Designing a minibinder for an archaeal cyclodeaminase

A helical phenylalanine, with aliphatic residues and a cluster of arginines nearby, marks the binding site on formimidoyltetrahydrofolate cyclodeaminase from Archaea, of which this sequence may be one domain. All structures and outcomes here are computed by a structural model, so they are plausible but untested.

Target sequence: MGPKGGLSMSWIDMKMIDFQASLASRAATPGGGTVSAVALGQSAALVAMVTELTIGNDKWREGWEISKSAKIKADHVMLQTNDLADDDSKAFDQVMGAFKLPKSNDIEMAARRESIRQATLEAAEVPYKTATLAIELLKEILPLSEYCNANAISDVGVATLLATAGCKGALFNVEINLNSLPVELGQDMRSNIPYISEECRAISKEIMHIVKSRL

Starting binder: MSPEERLIQAFIDKLREELRQMKAAGSSEDEIIAHAIQELMAFAQRNPVDDTLDQYADRAFAD

Co-folded model of the target and the binder:
């Protein structure tokens, strides 16, 4: 049962302690895909905080334009991840719904199989978007790490770790869904996964090198 | 039967028994289906075969 439980509420609307209790439970949702989206949203919030500590501070004037760009991306990512956390649970519920479809004859069995394939493919698209948003955020964090207010450099490091975890965690969920589908389905996502994974690793490594040099 | 087909059939037989046990223990339909989905997806991860989640679902929930 997701956060909506017959009411129009989002995971992000829960008290944090209640969300953690739901995550720690036996319930099928929320799970790793939801947590990956939440982690990315918290990374974006830290990026926004770093930009607020940089913009308008004359000591860090060289970082103002980079920070304005990072703030725009961070605000977008935060908004999207609220939806993606919920969409992850909805996608699992749609797979469950497909499993419940009738199977009493060959026509019904064929329709059920197609519905399971479609719901599972759509379930992969949710964490795929989380992973690509994580890359977009990391690309803004890189120059921010060099030019931000030095007092916030450790927060840049934490934001990088959270975005990396969000990206890699989301890719696990993309692969789980795609590996249960015929190979001809989801080819665009399948072809991009190795590149997203390598880009995440490379950008994160470069950011952490800069962070360590400024600690 | 091929070794691959034997492996798949053994997994399906075990899963069907697990689902029967859950039903007997009073688990809800949603709990049973969620467990089945999770086990089927985990099996697909470990065993790169031509069969897919929908094909496994047909076999696991067959009468």

That phenylalanine is the target's Phe99, and the 63-residue binder meets it with helices 2 and 3. Each candidate carries mutations to the template, the best binder so far, and is compared with it.

What does Ala44Tyr do in helix 2? The candidate ranks lower. Alanine rests against target Ser180, whereas the tyrosine variant has no reliable modelled pose. A rigid ring may fit poorly at this polar edge.

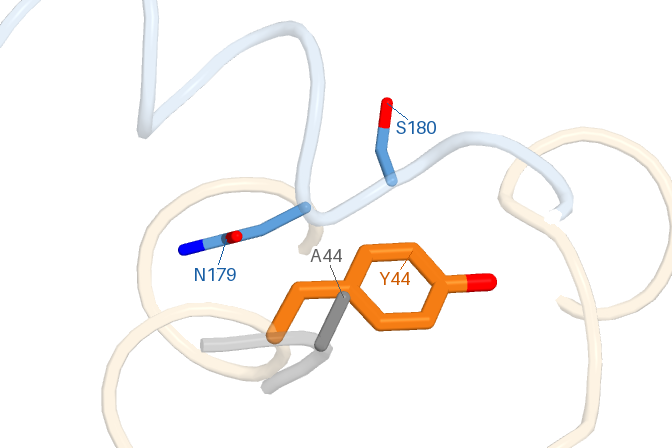
Ala44Tyr beside target Asn179 and Ser180, with the old side chain gray, the new one orange and target residues blue. These views use one predicted model apiece and draw its polar contacts as dashes; the description keeps to bonds found in a majority of the models.

How does Ala34Asn/Leu40Arg fare? It underperforms in silico. Ala34 and Leu40 lie against target Phe92 and Phe99 respectively, and the model cannot place the variant with confidence. Polar groups are probably costly on these nonpolar surfaces, though either mutation could be responsible.

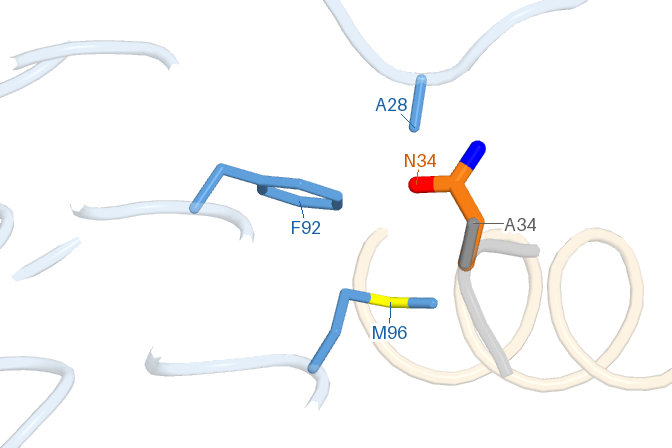
Ala34Asn with target Ala28, Phe92 and Met96.

What about Gln45Arg, also in helix 2? It scores below the template. Glutamine hydrogen-bonds to target Asn179, while arginine leaves the pose uncertain. An amide both donates and accepts hydrogen bonds, and a longer, charged donor may be a poor substitute.

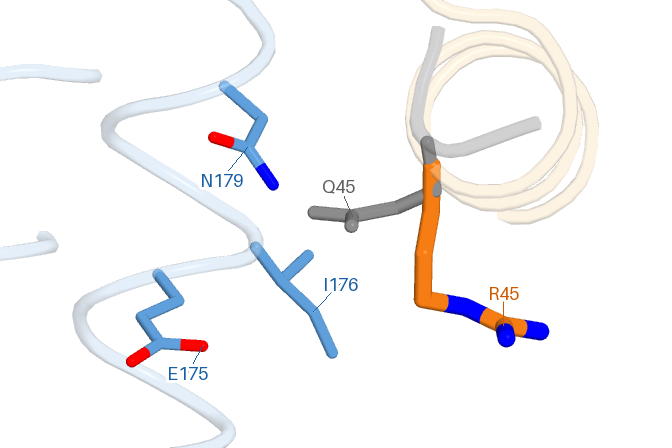
Gln45Arg near target Glu175, Ile176 and Asn179.

Where does Leu40Phe/Ala57Gly land? It ranks lower, without a dependable pose. Both original residues touch target Phe99. Glycine removes a methyl group and tends to loosen a helix, which could explain the loss, but its effect cannot be separated from the new ring's.

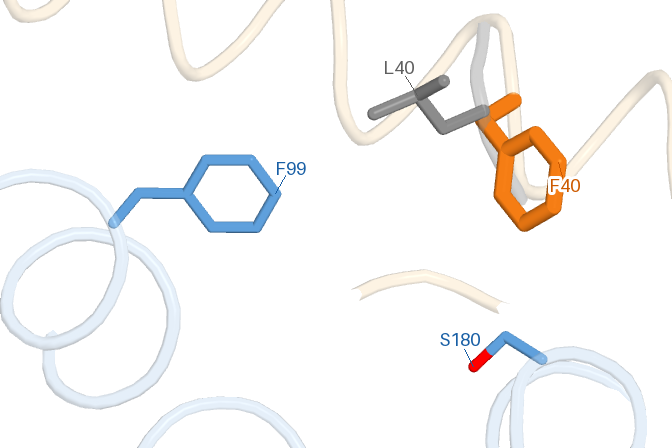
Leu40Phe with target Phe99 and Ser180.

What follows from Ala34Val? The candidate ranks about level, and the template stays. Valine keeps alanine's contact with target Phe92 and adds Ala28 and Met96, while binder Ala44 slips off target Ser180. Extra contacts need not make a better design.

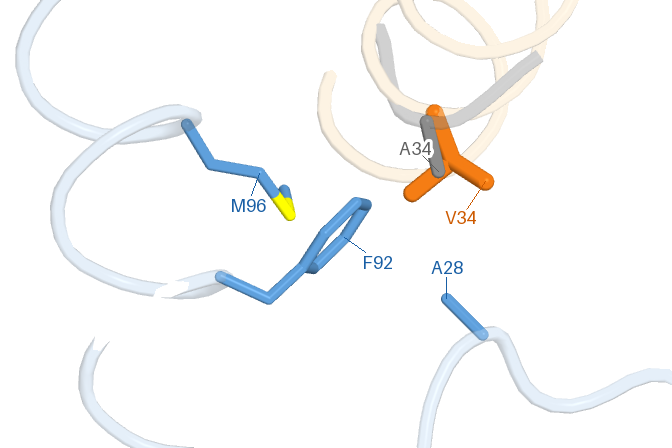
Ala34Val among target Ala28, Phe92 and Met96.

How does Asp30Met/Gln45Arg compare? It scores far below the template. Methionine cannot make Asp30's salt bridge to target Lys100, arginine again displaces the amide that bonds to target Asn179, and no clear pose emerges. Since Gln45Arg alone costs less, losing the polar group at 30 probably adds harm.

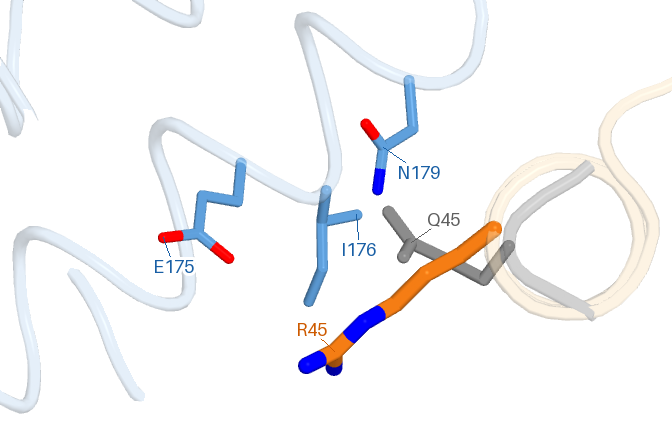
Gln45Arg alongside target Glu175, Ile176 and Asn179.

What happens with Asp13Ser/Asp30Asn? The candidate outperforms in silico and becomes the template. Position 13, in helix 1, has no lasting target contact either way. At 30, a hydrogen bond to target Lys100 replaces the salt bridge, while the contacts from 30 to target Met96 and from binder Ala44 to target Ser180 fade. These changes do not explain the gain, though shedding two negative charges might contribute.

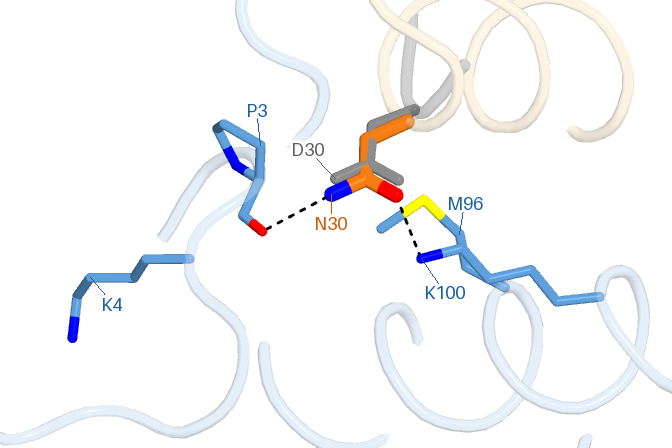
Asp30Asn with target Pro3, Lys4, Met96 and Lys100.

What is the effect of Ala44Lys/Tyr56Met? The modelled interface improves, and both mutations are kept. Alanine only grazes target Asn179 and Ser180, but lysine lies against Asn179, perhaps because a flexible chain adapts where tyrosine cannot. Position 56, in helix 3, makes no steady target contact before or after, yet may share the credit.

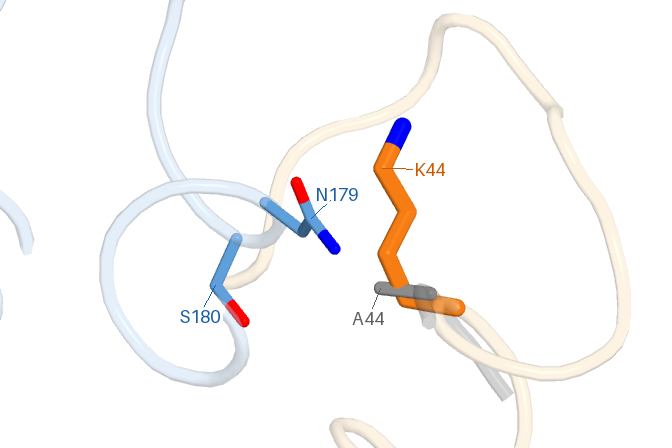
Ala44Lys next to target Asn179 and Ser180.

And Gln38Phe, in helix 2? It is expected to enhance affinity and joins the template. Glutamine merely brushes target Ala28, whereas phenylalanine packs against Ala28 and Phe92, plausibly burying more nonpolar surface. Farther away, binder Phe61 gains a backbone hydrogen bond to target Lys103, and binder Asp63 forms a salt bridge with that lysine.

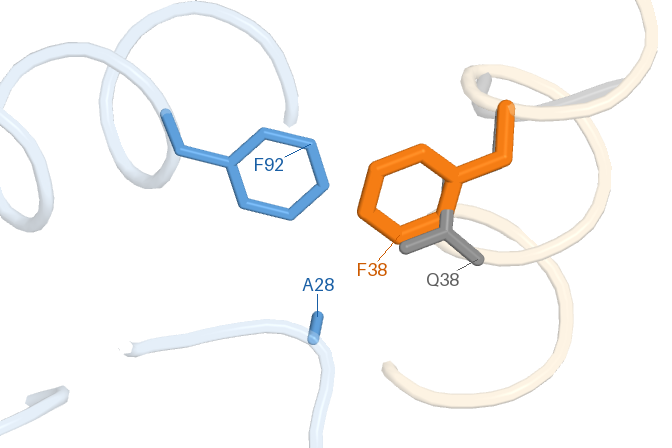
Gln38Phe with target Ala28 and Phe92.

How does Asn30Gly/Phe38Ile perform? It ranks lower. Glycine gives up the hydrogen bond to target Lys100 and scarcely reaches Met96. Isoleucine still meets target Ala28 and Phe92, so the lost bond is the visible cost, although the smaller side chain at 38 may also matter.

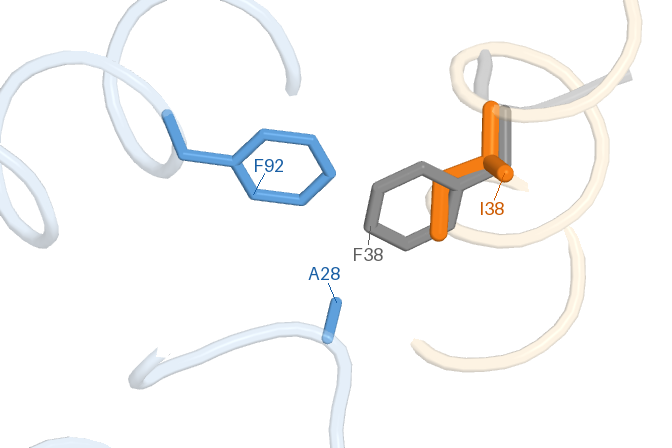
Phe38Ile beside target Ala28 and Phe92.

What comes of Lys14Glu/Ala57Met? The modelled interface deteriorates sharply. Position 14 stays clear of the target, and methionine touches target Phe99 as alanine does. However, binder Glu29, Ile33 and Ile37 lose target Lys100, Phe99 and Val95 respectively, even as binder Lys44 gains contacts with target Asn179 and Ser180. Extra bulk at 57 may pry helix 2 away, though the charge reversal could contribute.

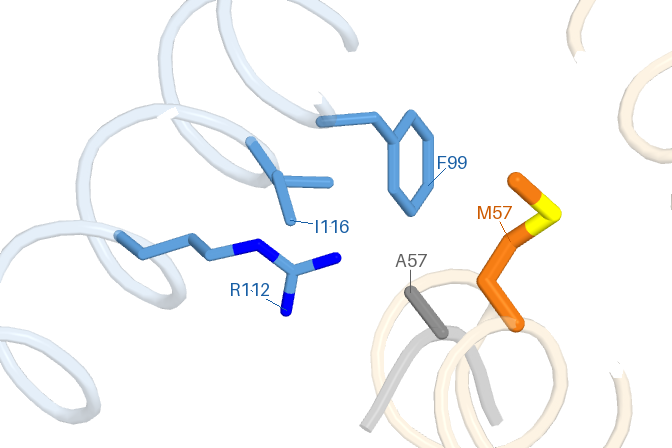
Ala57Met with target Phe99, Arg112 and Ile116.

What does His35Tyr bring to helix 2? The candidate ranks far lower. Histidine has no steady target contact, yet its replacement leaves no trustworthy pose. The contacts offer no explanation, and a disturbance of the binder's own fold is only a possibility.

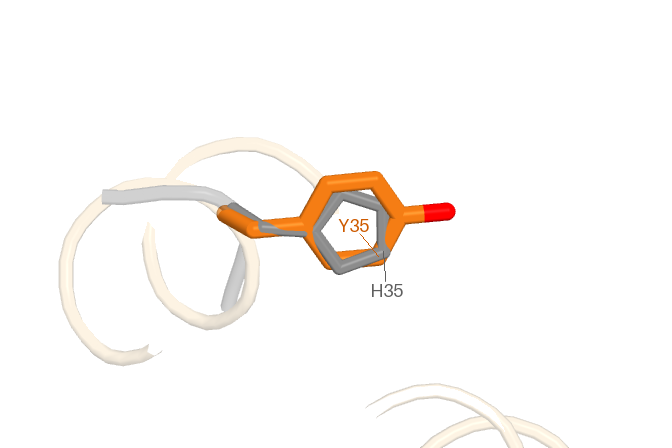
His35Tyr, overlaid on the template's pose, with no target residue close enough to draw.

How about Leu53Pro, in helix 3? It is expected to reduce affinity greatly. Leucine nestles among target Phe99, Ile116 and Ser180 and makes a backbone hydrogen bond with Ser180, whereas the variant cannot be placed reliably. Proline has a short side chain and no backbone NH, so it probably compromises both packing and bonding.

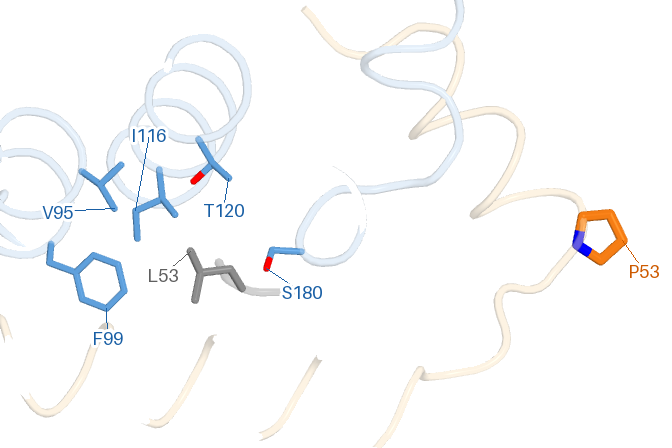
Leu53Pro, overlaid on the template's pose, with target Val95, Phe99, Ile116, Thr120 and Ser180.

Where does Phe38Met/Met41Gln stand? It scores below the template. Methionine at 38 retains target Phe92 but loses Ala28. Glutamine at 41 keeps target Ile176 and adds a hydrogen bond to Asn177, apparently too little to offset reduced nonpolar packing.

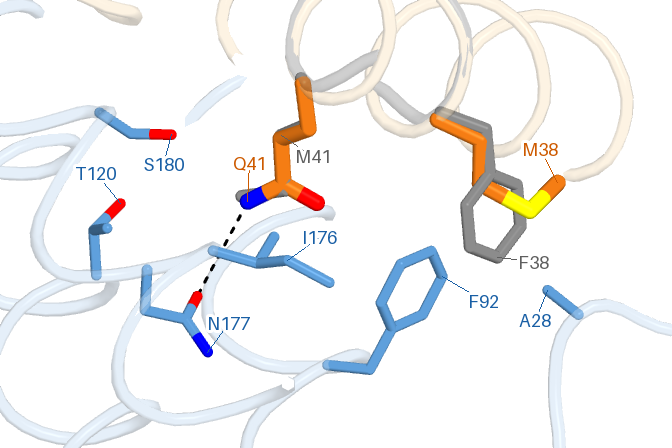
Phe38Met/Met41Gln with target Ala28, Phe92, Ile176 and Asn177.

What results from Gln45Asn/Phe61Tyr? The candidate underperforms badly in silico. The shorter amide still touches target Ile176 and hydrogen-bonds to Asn179, but no longer packs against the latter. Tyrosine keeps target Phe99 and leans on Lys103, losing the backbone hydrogen bond to it. These modest shifts only partly account for so large a drop.

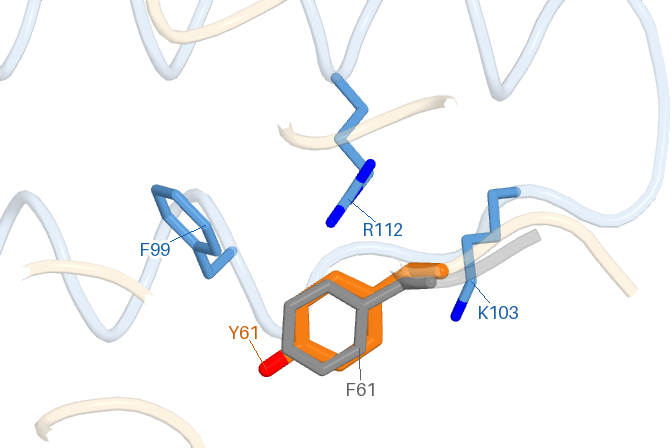
Phe61Tyr near target Phe99, Lys103 and Arg112.

What about Asp54Met/Phe61Leu, both in helix 3? It ranks far lower, with its pose unresolved. Asp54 lies against target Arg113, Ile116 and Arg117 and forms a salt bridge with Arg117, which methionine cannot do. Leucine also removes the ring that meets target Phe99, so either loss could dominate.

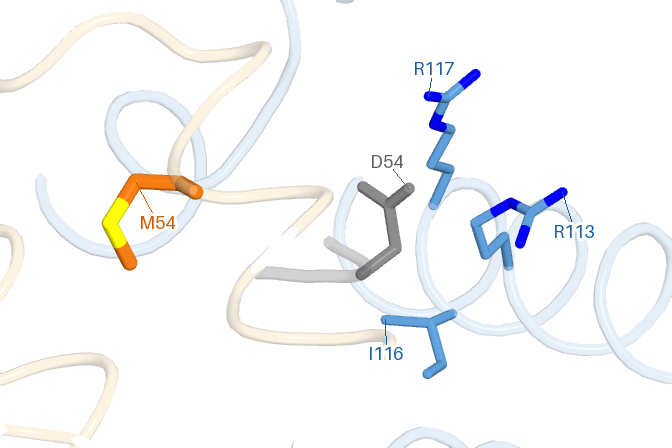
Asp54Met, overlaid on the template's pose, with target Arg113, Ile116 and Arg117.

How does Leu40Tyr/Leu53Met do? It scores above the template and replaces it. Methionine preserves leucine's contacts with target Phe99, Ile116 and Ser180, including the backbone bond. Position 40 moves from target Phe99 to Ser180, and binder Met56 now reaches Phe99. Binder Lys44 trades packing on target Asn179 for a hydrogen bond to its backbone, while binder Ile37 loses target Val95 and Met96. The repacking seems favorable overall, but neither mutation can claim it alone.

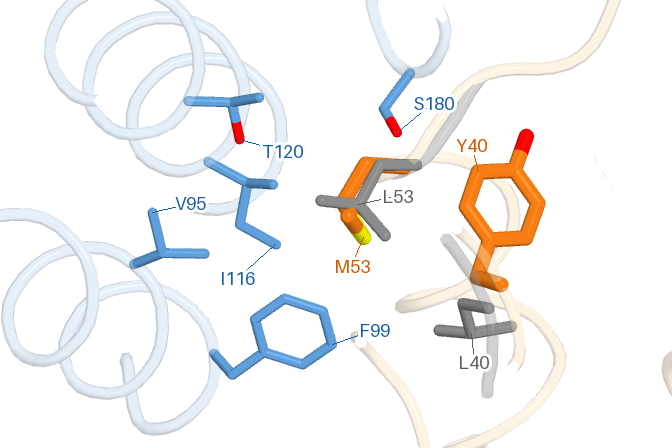
Leu40Tyr/Leu53Met with target Val95, Phe99, Ile116, Thr120 and Ser180.

What does Asn30Asp/Ala57Asp do? It ranks far lower and yields no convincing pose. Asn30 touches target Met96 and hydrogen-bonds to Lys100, while Ala57 sits against target Phe99. The starting binder accommodates Asp30, so a charge pressed against the aromatic ring is the likelier cause.

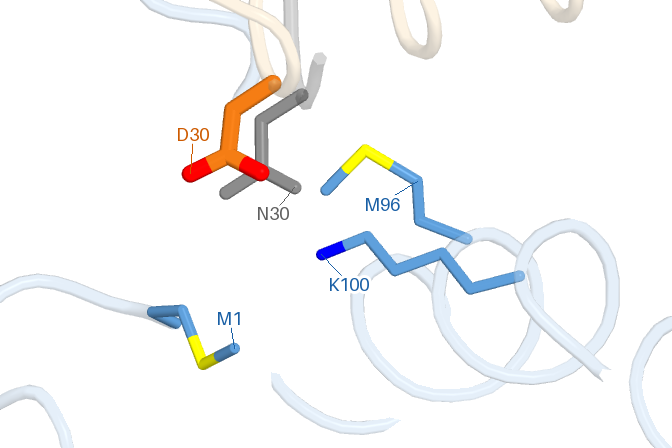
Asn30Asp, overlaid on the template's pose, with target Met1, Met96 and Lys100.

The best design therefore carries Asp13Ser/Asp30Asn/Gln38Phe/Leu40Tyr/Ala44Lys/Leu53Met/Tyr56Met. It ranks far higher than the starting binder, and its interface is predicted with confidence.

Final binder: MSPEERLIQAFISKLREELRQMKAAGSSENEIIAHAIFEYMAFKQRNPVDDTMDQMADRAFAD

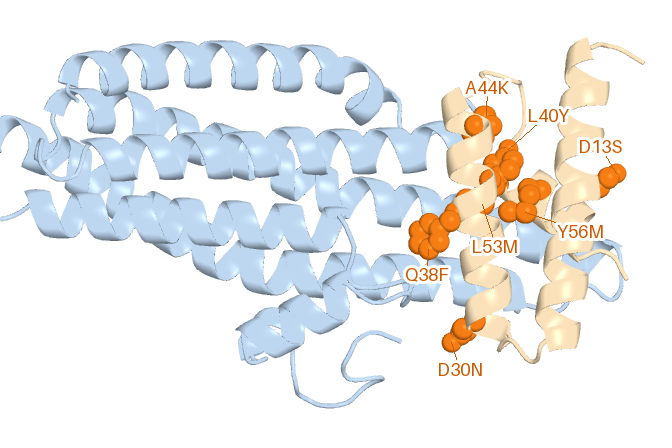
The final complex, with the target pale blue, the binder pale orange and side chains that differ from the start as orange spheres.

The predictions favor a nonpolar cover over target Phe99, supplied by binder Ile33, Ile37, Met53, Met56, Ala57 and Phe61. Target Phe92 suits a small nonpolar residue at binder position 34 and phenylalanine at 38, while target Ile176 suits binder Met41. Around this core, the favored binder has polar partners: Asn30 for target Lys100, Lys44 and Gln45 for target Asn179, Asp54 and Asp58 for target Arg112, Arg113 and Arg117, and Asp63 for target Lys103. Binder Tyr40 and the backbone at 53 engage target Ser180.

The predictions argue against proline at binder position 53, tyrosine at 35 or 44, and arginine at 45. Less certainly, because these mutations come in pairs, they also discourage replacing Ala57 or Phe61, removing the acid at 54, or leaving position 30 without a polar side chain.